# A nanobody against a MazG-domain protein, substitution by substitution

The target was the NTP pyrophosphohydrolase MazG putative catalytic core domain-containing protein from the Patescibacteria group.

Target sequence: MKTIQEWQKIISEATNRKFPNNVNKSQMDRVKSIKEQLEDVENSLKVEQGLLKNDDHAHQDPDHRIAALIANIFILAEMRGSKIEKELEKVLSWFQQTKV

Starting nanobody, numbered sequentially along the chain: QVQLVESGGGLVQAGGSLRLSCAASGRTSSIYATGWFRQAPGKEREIVGAIKRGTGRTYYADSVRGRVTISRDYAQNTVYLQMNSLKPEDTAVYYCAAMLPYPGGSSSDEDYYEYWGQGTQVTVSS

Predicted structure:
Amino acid sequence: MKTIQEWQKIISEATNRKFPNNVNKSQMDRVKSIKEQLEDVENSLKVEQGLLKNDDHAHQDPDHRIAALIANIFILAEMRGSKIEKELEKVLSWFQQTKV
Amino acid sequence: QVQLVESGGGLVQAGGSLRLSCAASGRTSSIYATGWFRQAPGKEREIVGAIKRGTGRTYYADSVRGRVTISRDYAQNTVYLQMNSLKPEDTAVYYCAAMLPYPGGSSSDEDYYEYWGQGTQVTVSS
């Protein structure tokens, strides 16, 4: 079982081996890729629900599209040196706060 | 293992229209997106637009704003670039290219396109 930090590193390294010029791309270039993967998630769900016609089945599994989106987010996090697990604990803390 | 062949280039008067074709063969079901690119003499190659295989969603560069349409015919494994209101600055070699389903890339970035055609010349005269 890999941790989130291990996945973040492994995905980023594999992506950069496939496309070495990624090391020259900006964080905003990665945001463009993130936006495209999010659109793919939305469209895969619309196809599944019958709200959008798809005349080709490749890469339309919503679970695969969600994983692709997460991979792109990990690449951005690695570019920033983010400690995503630590940041997720902060998010969890916000949801668990008891207000008086 | 994807081969791409462009056709339909030629000489056209300014204000005219032209339709380019990109015929794909080989493992065409593996294509994620098909892009159209152009390179004018002495300039860097630039994207014109792209179409995703699945939903048929399109992207167009700002430089061709409202003048081009990308469409496809799955039965013939062909993607088209319809260009209207052509200008002399549209003179270039036009390439089609295919991006495989690599989830870490962007269909607007030529670096993620692995297969390229030989190009077809478009010349727009005044």
């Amino acid at each position: 079982m890999k941790t989130i930090q291990e996945w973040q590193k492994i995905i980023s390294e594999a992506t950069n081996r496939k496309f070495p010029n990624n090391v020259n791309k900006s964080q905003m270039d990665r945001v463009k890729s993130i936006k495209e993967q999010l659109e793919d998630v939305e469209n895969s769900l619309k196809v599944e629900q019958g709200l959008l016609k798809n005349d080709d089945h490749a890469h339309q599994d919503p679970d695969h599209r969600i994983a692709a989106l997460i991979a792109n987010i990990f690449i951005l996090a690695e570019m920033r040196g983010s400690k995503i697990e630590k940041e997720l604990e902060k998010v969890l803390s916000w949801f668990q706060q008891t207000k008086v | 293992q994807v081969q791409l062949v462009e056709s339909g280039g030629g000489l056209v008067q300014a204000g005219g229209s032209l339709r380019l074709s990109c015929a794909a063969s080989g493992r065409t079901s593996s294509i994620y997106a098909t892009g159209w690119f152009r390179q004018a003499p002495g300039k860097e190659r630039e994207i014109v637009g792209a179409i995703k295989r699945g939903t048929g969603r399109t992207y167009y560069a700002d430089s061709v704003r409202g003048r081009v349409t990308i469409s496809r015919d799955y039965a013939q494994n062909t993607v088209y670039l319809q260009m209207n209101s052509l200008k002399p600055e549209d003179t270039a070699v036009y390439y089609c290219a295919a991006m495989l389903p690599y989830p870490g890339g962007s269909s607007s970035d030529e670096d993620y396109y692995e297969y390229w055609g030989q190009g077809t010349q478009v010349t727009v005269s005044s």

Every structure and outcome here came from computational prediction, and none was measured in an experiment.

## CDR3 and its neighboring loops

We begin with S30P/G105R/S106G, in the binder's CDR1 and CDR3, which made the modelled interaction much weaker. Without its hydroxyl, position 106 lost a hydrogen bond to the target's E36, and binder Y32 lost its bond to the same glutamate. R105 settled against target F19 as binder Y102 left it, while P30 met target A58. The bulky arginine may have disturbed the loop, but three simultaneous substitutions left the cause open. The starting design remained the parent.

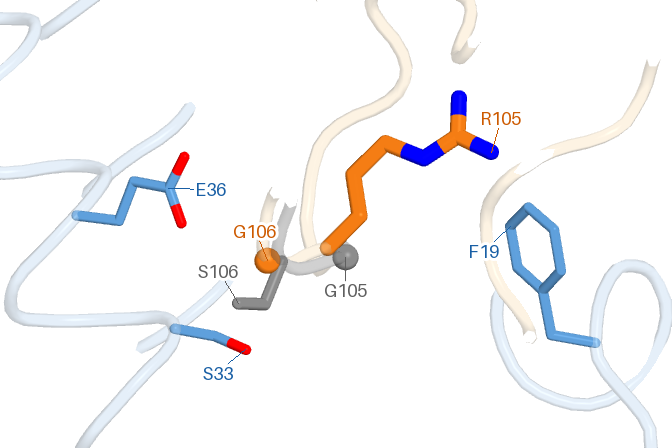
G105R and S106G near target F19, S33 and E36, with old side chains in gray, new ones in orange and target residues in blue. Only one of the repeated predictions is pictured each time, with dashes for its possible hydrogen bonds; the text follows the consensus of the predictions, so the two can differ.

Y102R/P103T/Y112K, all in CDR3, brought a large predicted loss. In the parent, both tyrosines lay against the target's F19, Y112 hydrogen-bonded to target N22, and P103 rested on target A68. Trading rings for flexible, charged chains plausibly spoiled that packing, although the variant could not be placed reliably enough to tell.

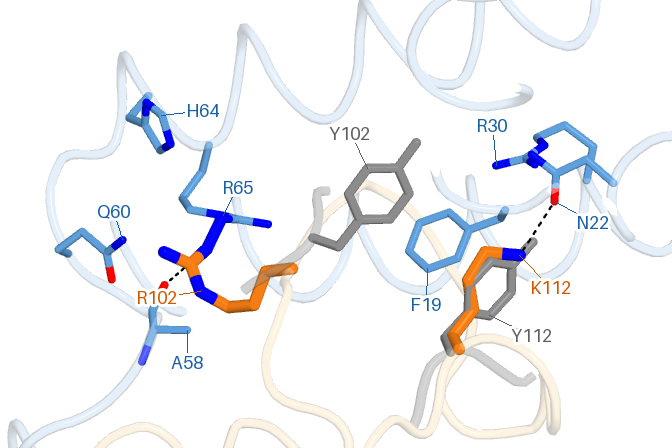
Y102R and Y112K, with target residues including F19, N22 and R65.

R53Y/Y102G/D111G, spanning CDR2 and CDR3, was predicted to diminish binding. It removed the salt bridges from binder R53 to target D56 and from binder D111 to target K25, along with Y102's packing against target K18 and F19. The replacements only grazed the target, and any of these losses could have mattered.

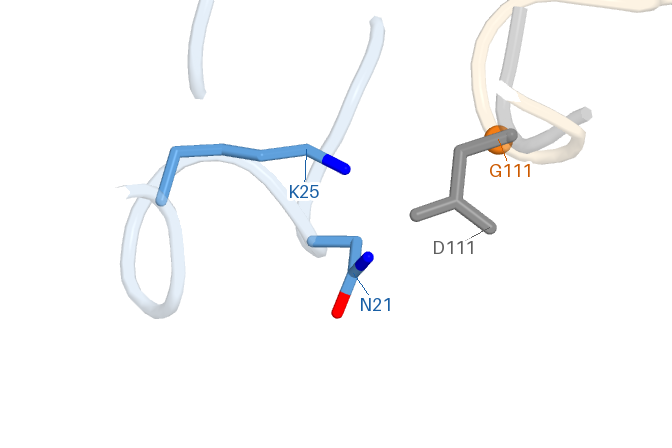
D111G beside target N21 and K25.

With D111S/Y112N/E114P, at the end of CDR3, the modelled interaction became far weaker. The parent's D111 and E114 had paired with the target's K25 and K18, flanking the ring of Y112. No dependable arrangement emerged for the variant, so we can only infer that this acidic and aromatic stretch served as an anchor.

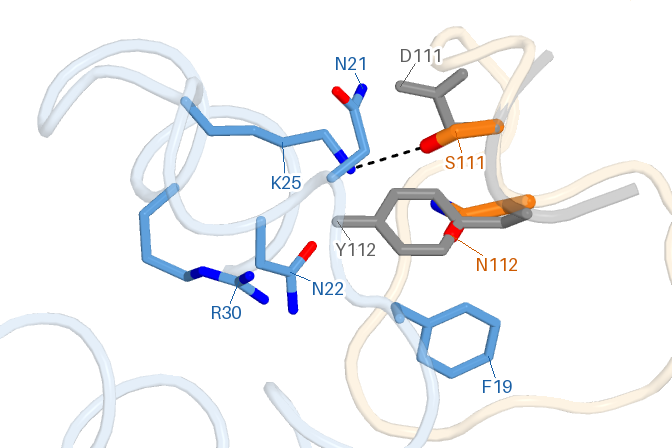
D111S and Y112N among target F19, N21, N22 and K25.

## CDR2 and CDR3 on the target's charged surface

K52I/G54S/D109S altered both loops and was predicted to be harmful. Binder K52 had formed salt bridges with E36, E39 and D40 on an acidic target helix, where isoleucine found no lasting partner. S109 offered target K25 a hydrogen bond in place of a salt bridge, and S54 touched target H57. Lost charge pairing was the likeliest explanation.

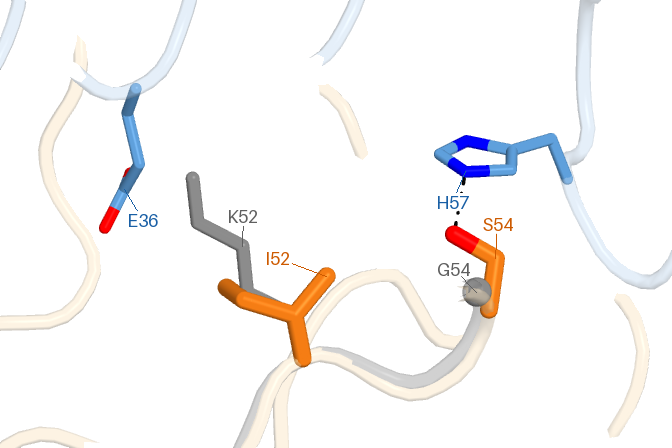
G54S and K52I near target E36 and H57, with the old binder superimposed on the new pose.

Y102P/G104E/D109E, within CDR3, left predicted binding about the same. P102 gave up the tyrosine's contacts with target K18 and F19, but E104 reached both, forming a salt bridge with the lysine. E109 kept the bridge to target K25, though it came near the like charge of target D29. Gains and losses may have cancelled, and the parent was retained.

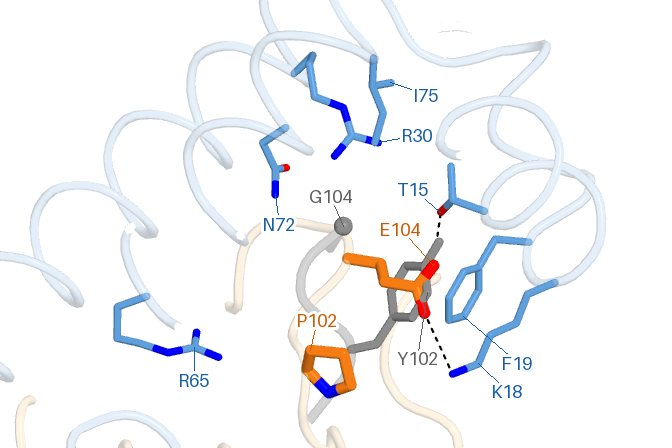
G104E and Y102P, with target residues including T15, K18, F19 and R30.

The single CDR2 substitution T55H was predicted to be harmless, without being helpful. Threonine had leaned on target N43, whereas histidine lay against target L52 and hydrogen-bonded to the backbone of target K53. This apparently even exchange was not carried forward.

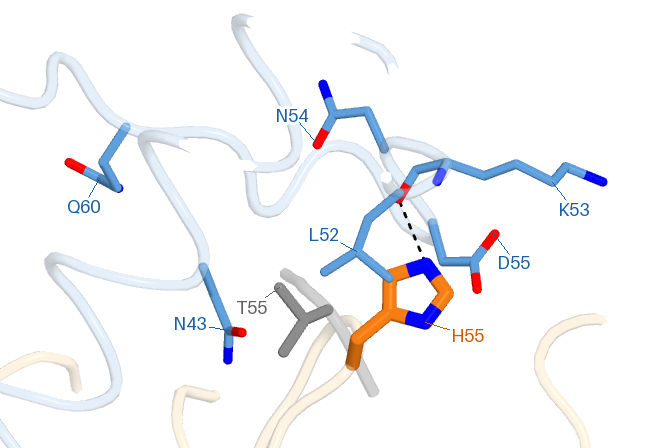
T55H near target N43, L52 and K53.

D109N, in CDR3, produced a predicted loss. Asparagine has nearly the shape of aspartate but no charge, and the salt bridge to target K25 disappeared. Nearby, binder D111 and Y112 lost packing against target K25 and N22, respectively. Together with the earlier serine and glutamate variants, this suggested that position 109 needed a negative charge.

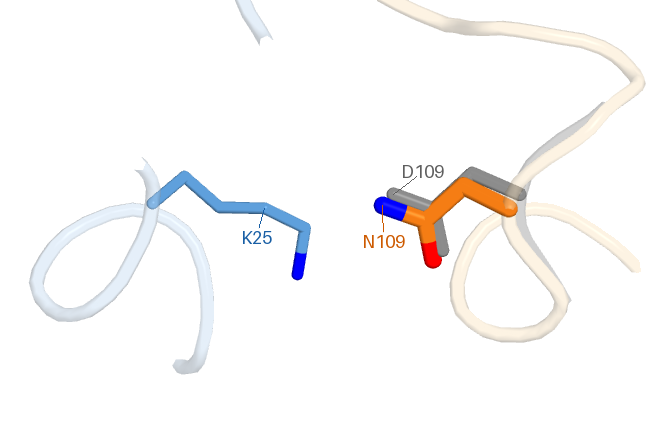
D109N beside target K25.

## CDR1 and the middle of CDR3

Y32S, in CDR1, made the modelled interaction stronger and became the new parent. The tyrosine's hydrogen bonds to target E36 and D40 were gone, and serine made no consistent contact of its own. Elsewhere, however, binder S106 and S108 engaged target K32, and the backbone of binder G54 bonded to target D56. Perhaps the smaller side chain let the loops settle differently, since the contacts at position 32 did not explain the gain.

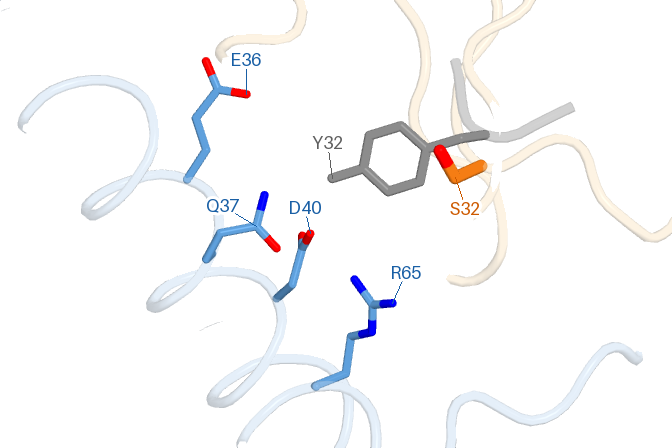
Y32S with target E36, Q37, D40 and R65.

On that parent, S32Y/P101E/S106P restored the tyrosine, changed CDR3, and was predicted to boost binding. Where P101 had offered target R65 a backbone hydrogen bond, E101 formed a salt bridge. P106 gave up serine's bond to target E36 and nestled against target K32 and S33, possibly stiffening the loop. The returning Y32 now bonded to target Q37 and D40 and lay against R65, so its value may have depended on its neighbors. No substitution could be credited alone, and all three passed into the new parent.

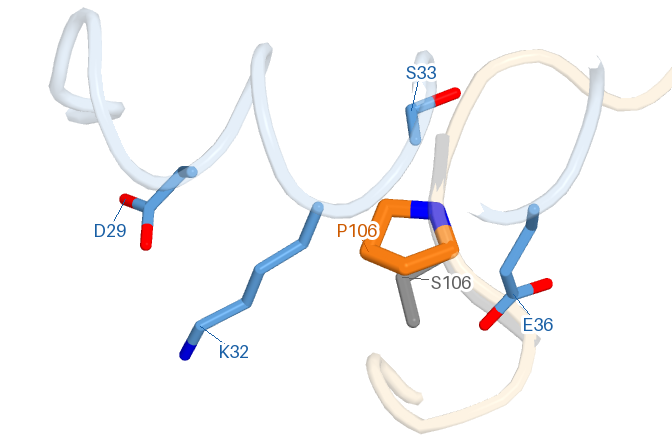
S106P near target D29, K32, S33 and E36.

## The tyrosines and the CDR2 turn

G54R/S108D/Y112H, across CDR2 and CDR3, was predicted to diminish binding sharply. R54 reached target Q60 but lacked glycine's backbone bonds to target D55 and D56. H112 kept contact with target F19 and the bond to N22, yet lost the tyrosine's packing against target N22 and K25. A new salt bridge from D108 to target K32 evidently could not compensate.

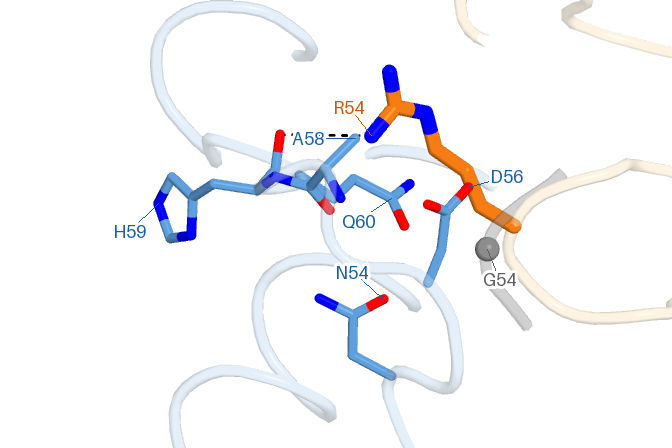
G54R beside target N54, D56 and Q60.

Back in CDR1, Y32R weakened the modelled interaction. Arginine gained a salt bridge to target D40, but lost the hydrogen bond to target Q37 and brought its positive charge close to target R65. With both an acid and a base nearby, this site probably suited a neutral side chain better.

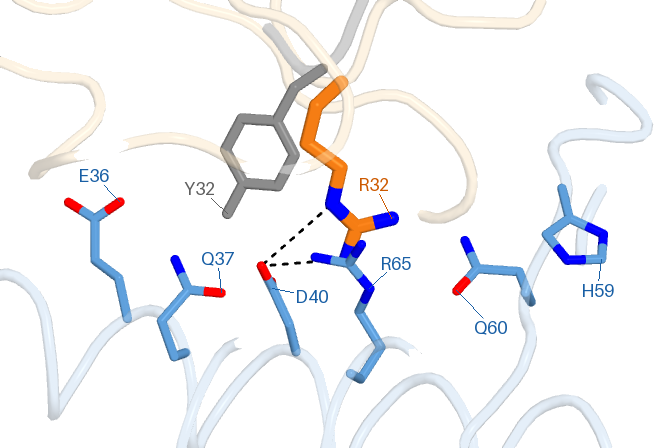
Y32R among target Q37, D40 and R65.

For Y112L, in CDR3, the prediction was a loss. Leucine still touched target F19, but the hydrogen bond to target N22 and the packing against N22 and K25 vanished. Hydrophobic contact alone seemed insufficient, consistent with the poorer showing of every variant that replaced this tyrosine.

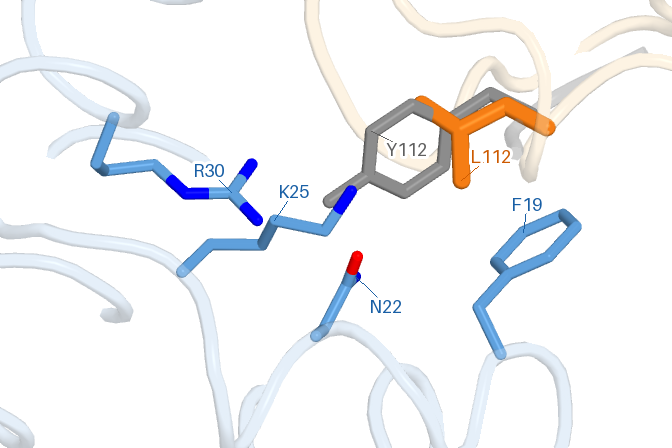
Y112L with target F19, N22, K25 and R30.

## Glycine and proline in the binding loops

G105Q, in the middle of CDR3, was predicted to be very harmful. Glycine had only skirted target R30 and S33, and glutamine added no firm contact, while neighboring binder P106 lost its packing against target K32. Those modest changes hardly explained so large an effect. Because the variant containing G105R also fared badly, the loop may have needed glycine's small size or backbone freedom.

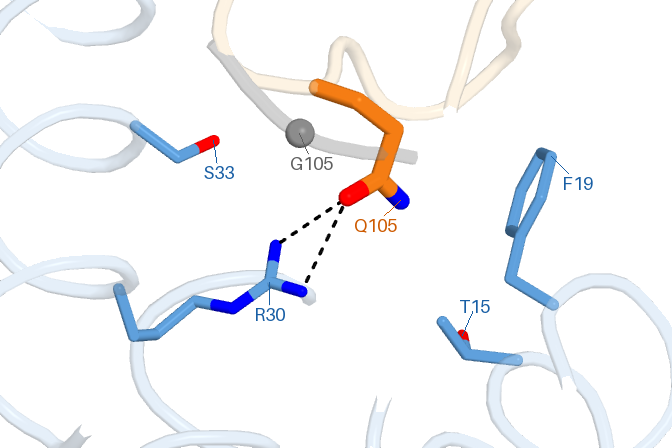
G105Q near target T15, F19, R30 and S33.

G54S, this time alone in CDR2, left the modelled interaction essentially unchanged and was not kept. The backbone bonds to target D55 and D56 were lost, so they appeared dispensable. Their loss alone was therefore unlikely to explain the earlier variant containing G54R.

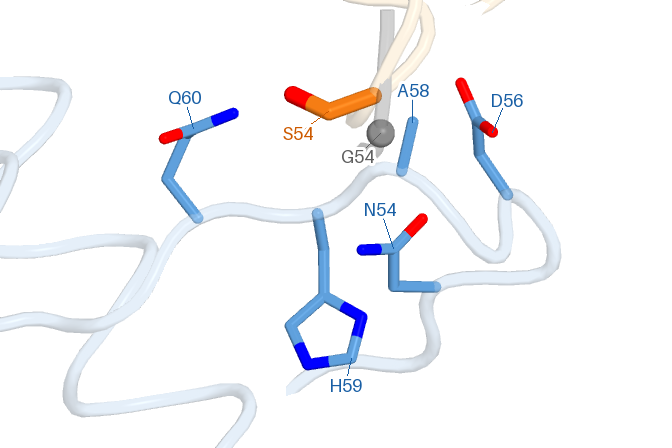
G54S beside target N54, D56 and A58.

P103D, in CDR3, was predicted to weaken binding. Proline had merely brushed target Q37, and aspartate made closer contact with it. Binder Y32 lost its packing against target R65, but that had also happened harmlessly with G54S. The contacts thus gave no clear answer, although proline may have helped shape the loop.

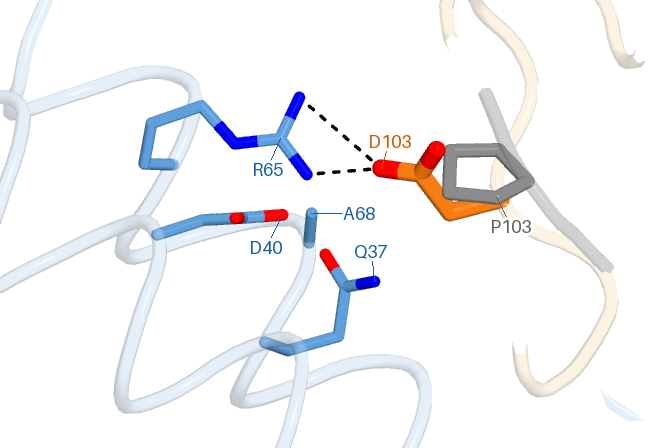
P103D with target Q37, D40, R65 and A68.

## The whole interface

The best design overall was the one produced by S32Y/P101E/S106P. With position 32 back to tyrosine, it differed from the start only by P101E/S106P, yet its predicted binding was far stronger and its interface was modelled with confidence.

Final sequence: QVQLVESGGGLVQAGGSLRLSCAASGRTSSIYATGWFRQAPGKEREIVGAIKRGTGRTYYADSVRGRVTISRDYAQNTVYLQMNSLKPEDTAVYYCAAMLEYPGGPSSDEDYYEYWGQGTQVTVSS

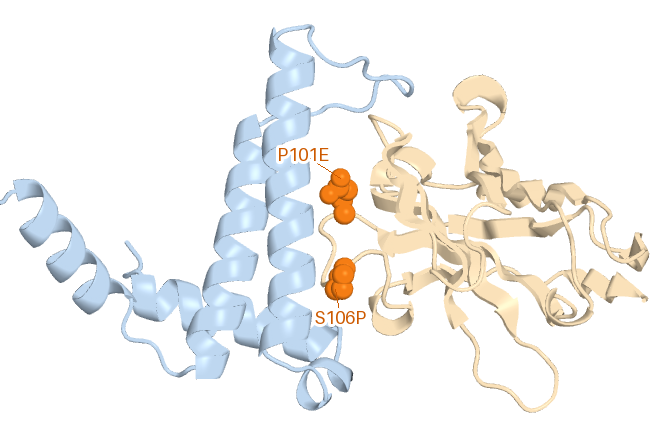
The final complex, with the target in pale blue, the binder in pale orange and side chains that differ from the start as orange spheres.

So what did this target want from a binder? The predictions favored charges matched patch by patch. In CDR2, the basic K52, R53 and R57 faced the target's acidic E36, E39, D40 and D56. In CDR3, the acidic D109, D111 and E114 faced target K25 and K18, with the clearest evidence at position 109. Among them, position 112 did best as tyrosine, which both packed and hydrogen-bonded around target F19 and N22.

The predictions also favored glutamate at binder position 101 together with proline at 106, facing target R65 and the helix surface at K32 and S33, with a neutral residue at binder position 32. They argued against arginine at 32, aspartate at 103, removing the charge at 109, replacing Y112, and putting a long side chain in place of G105.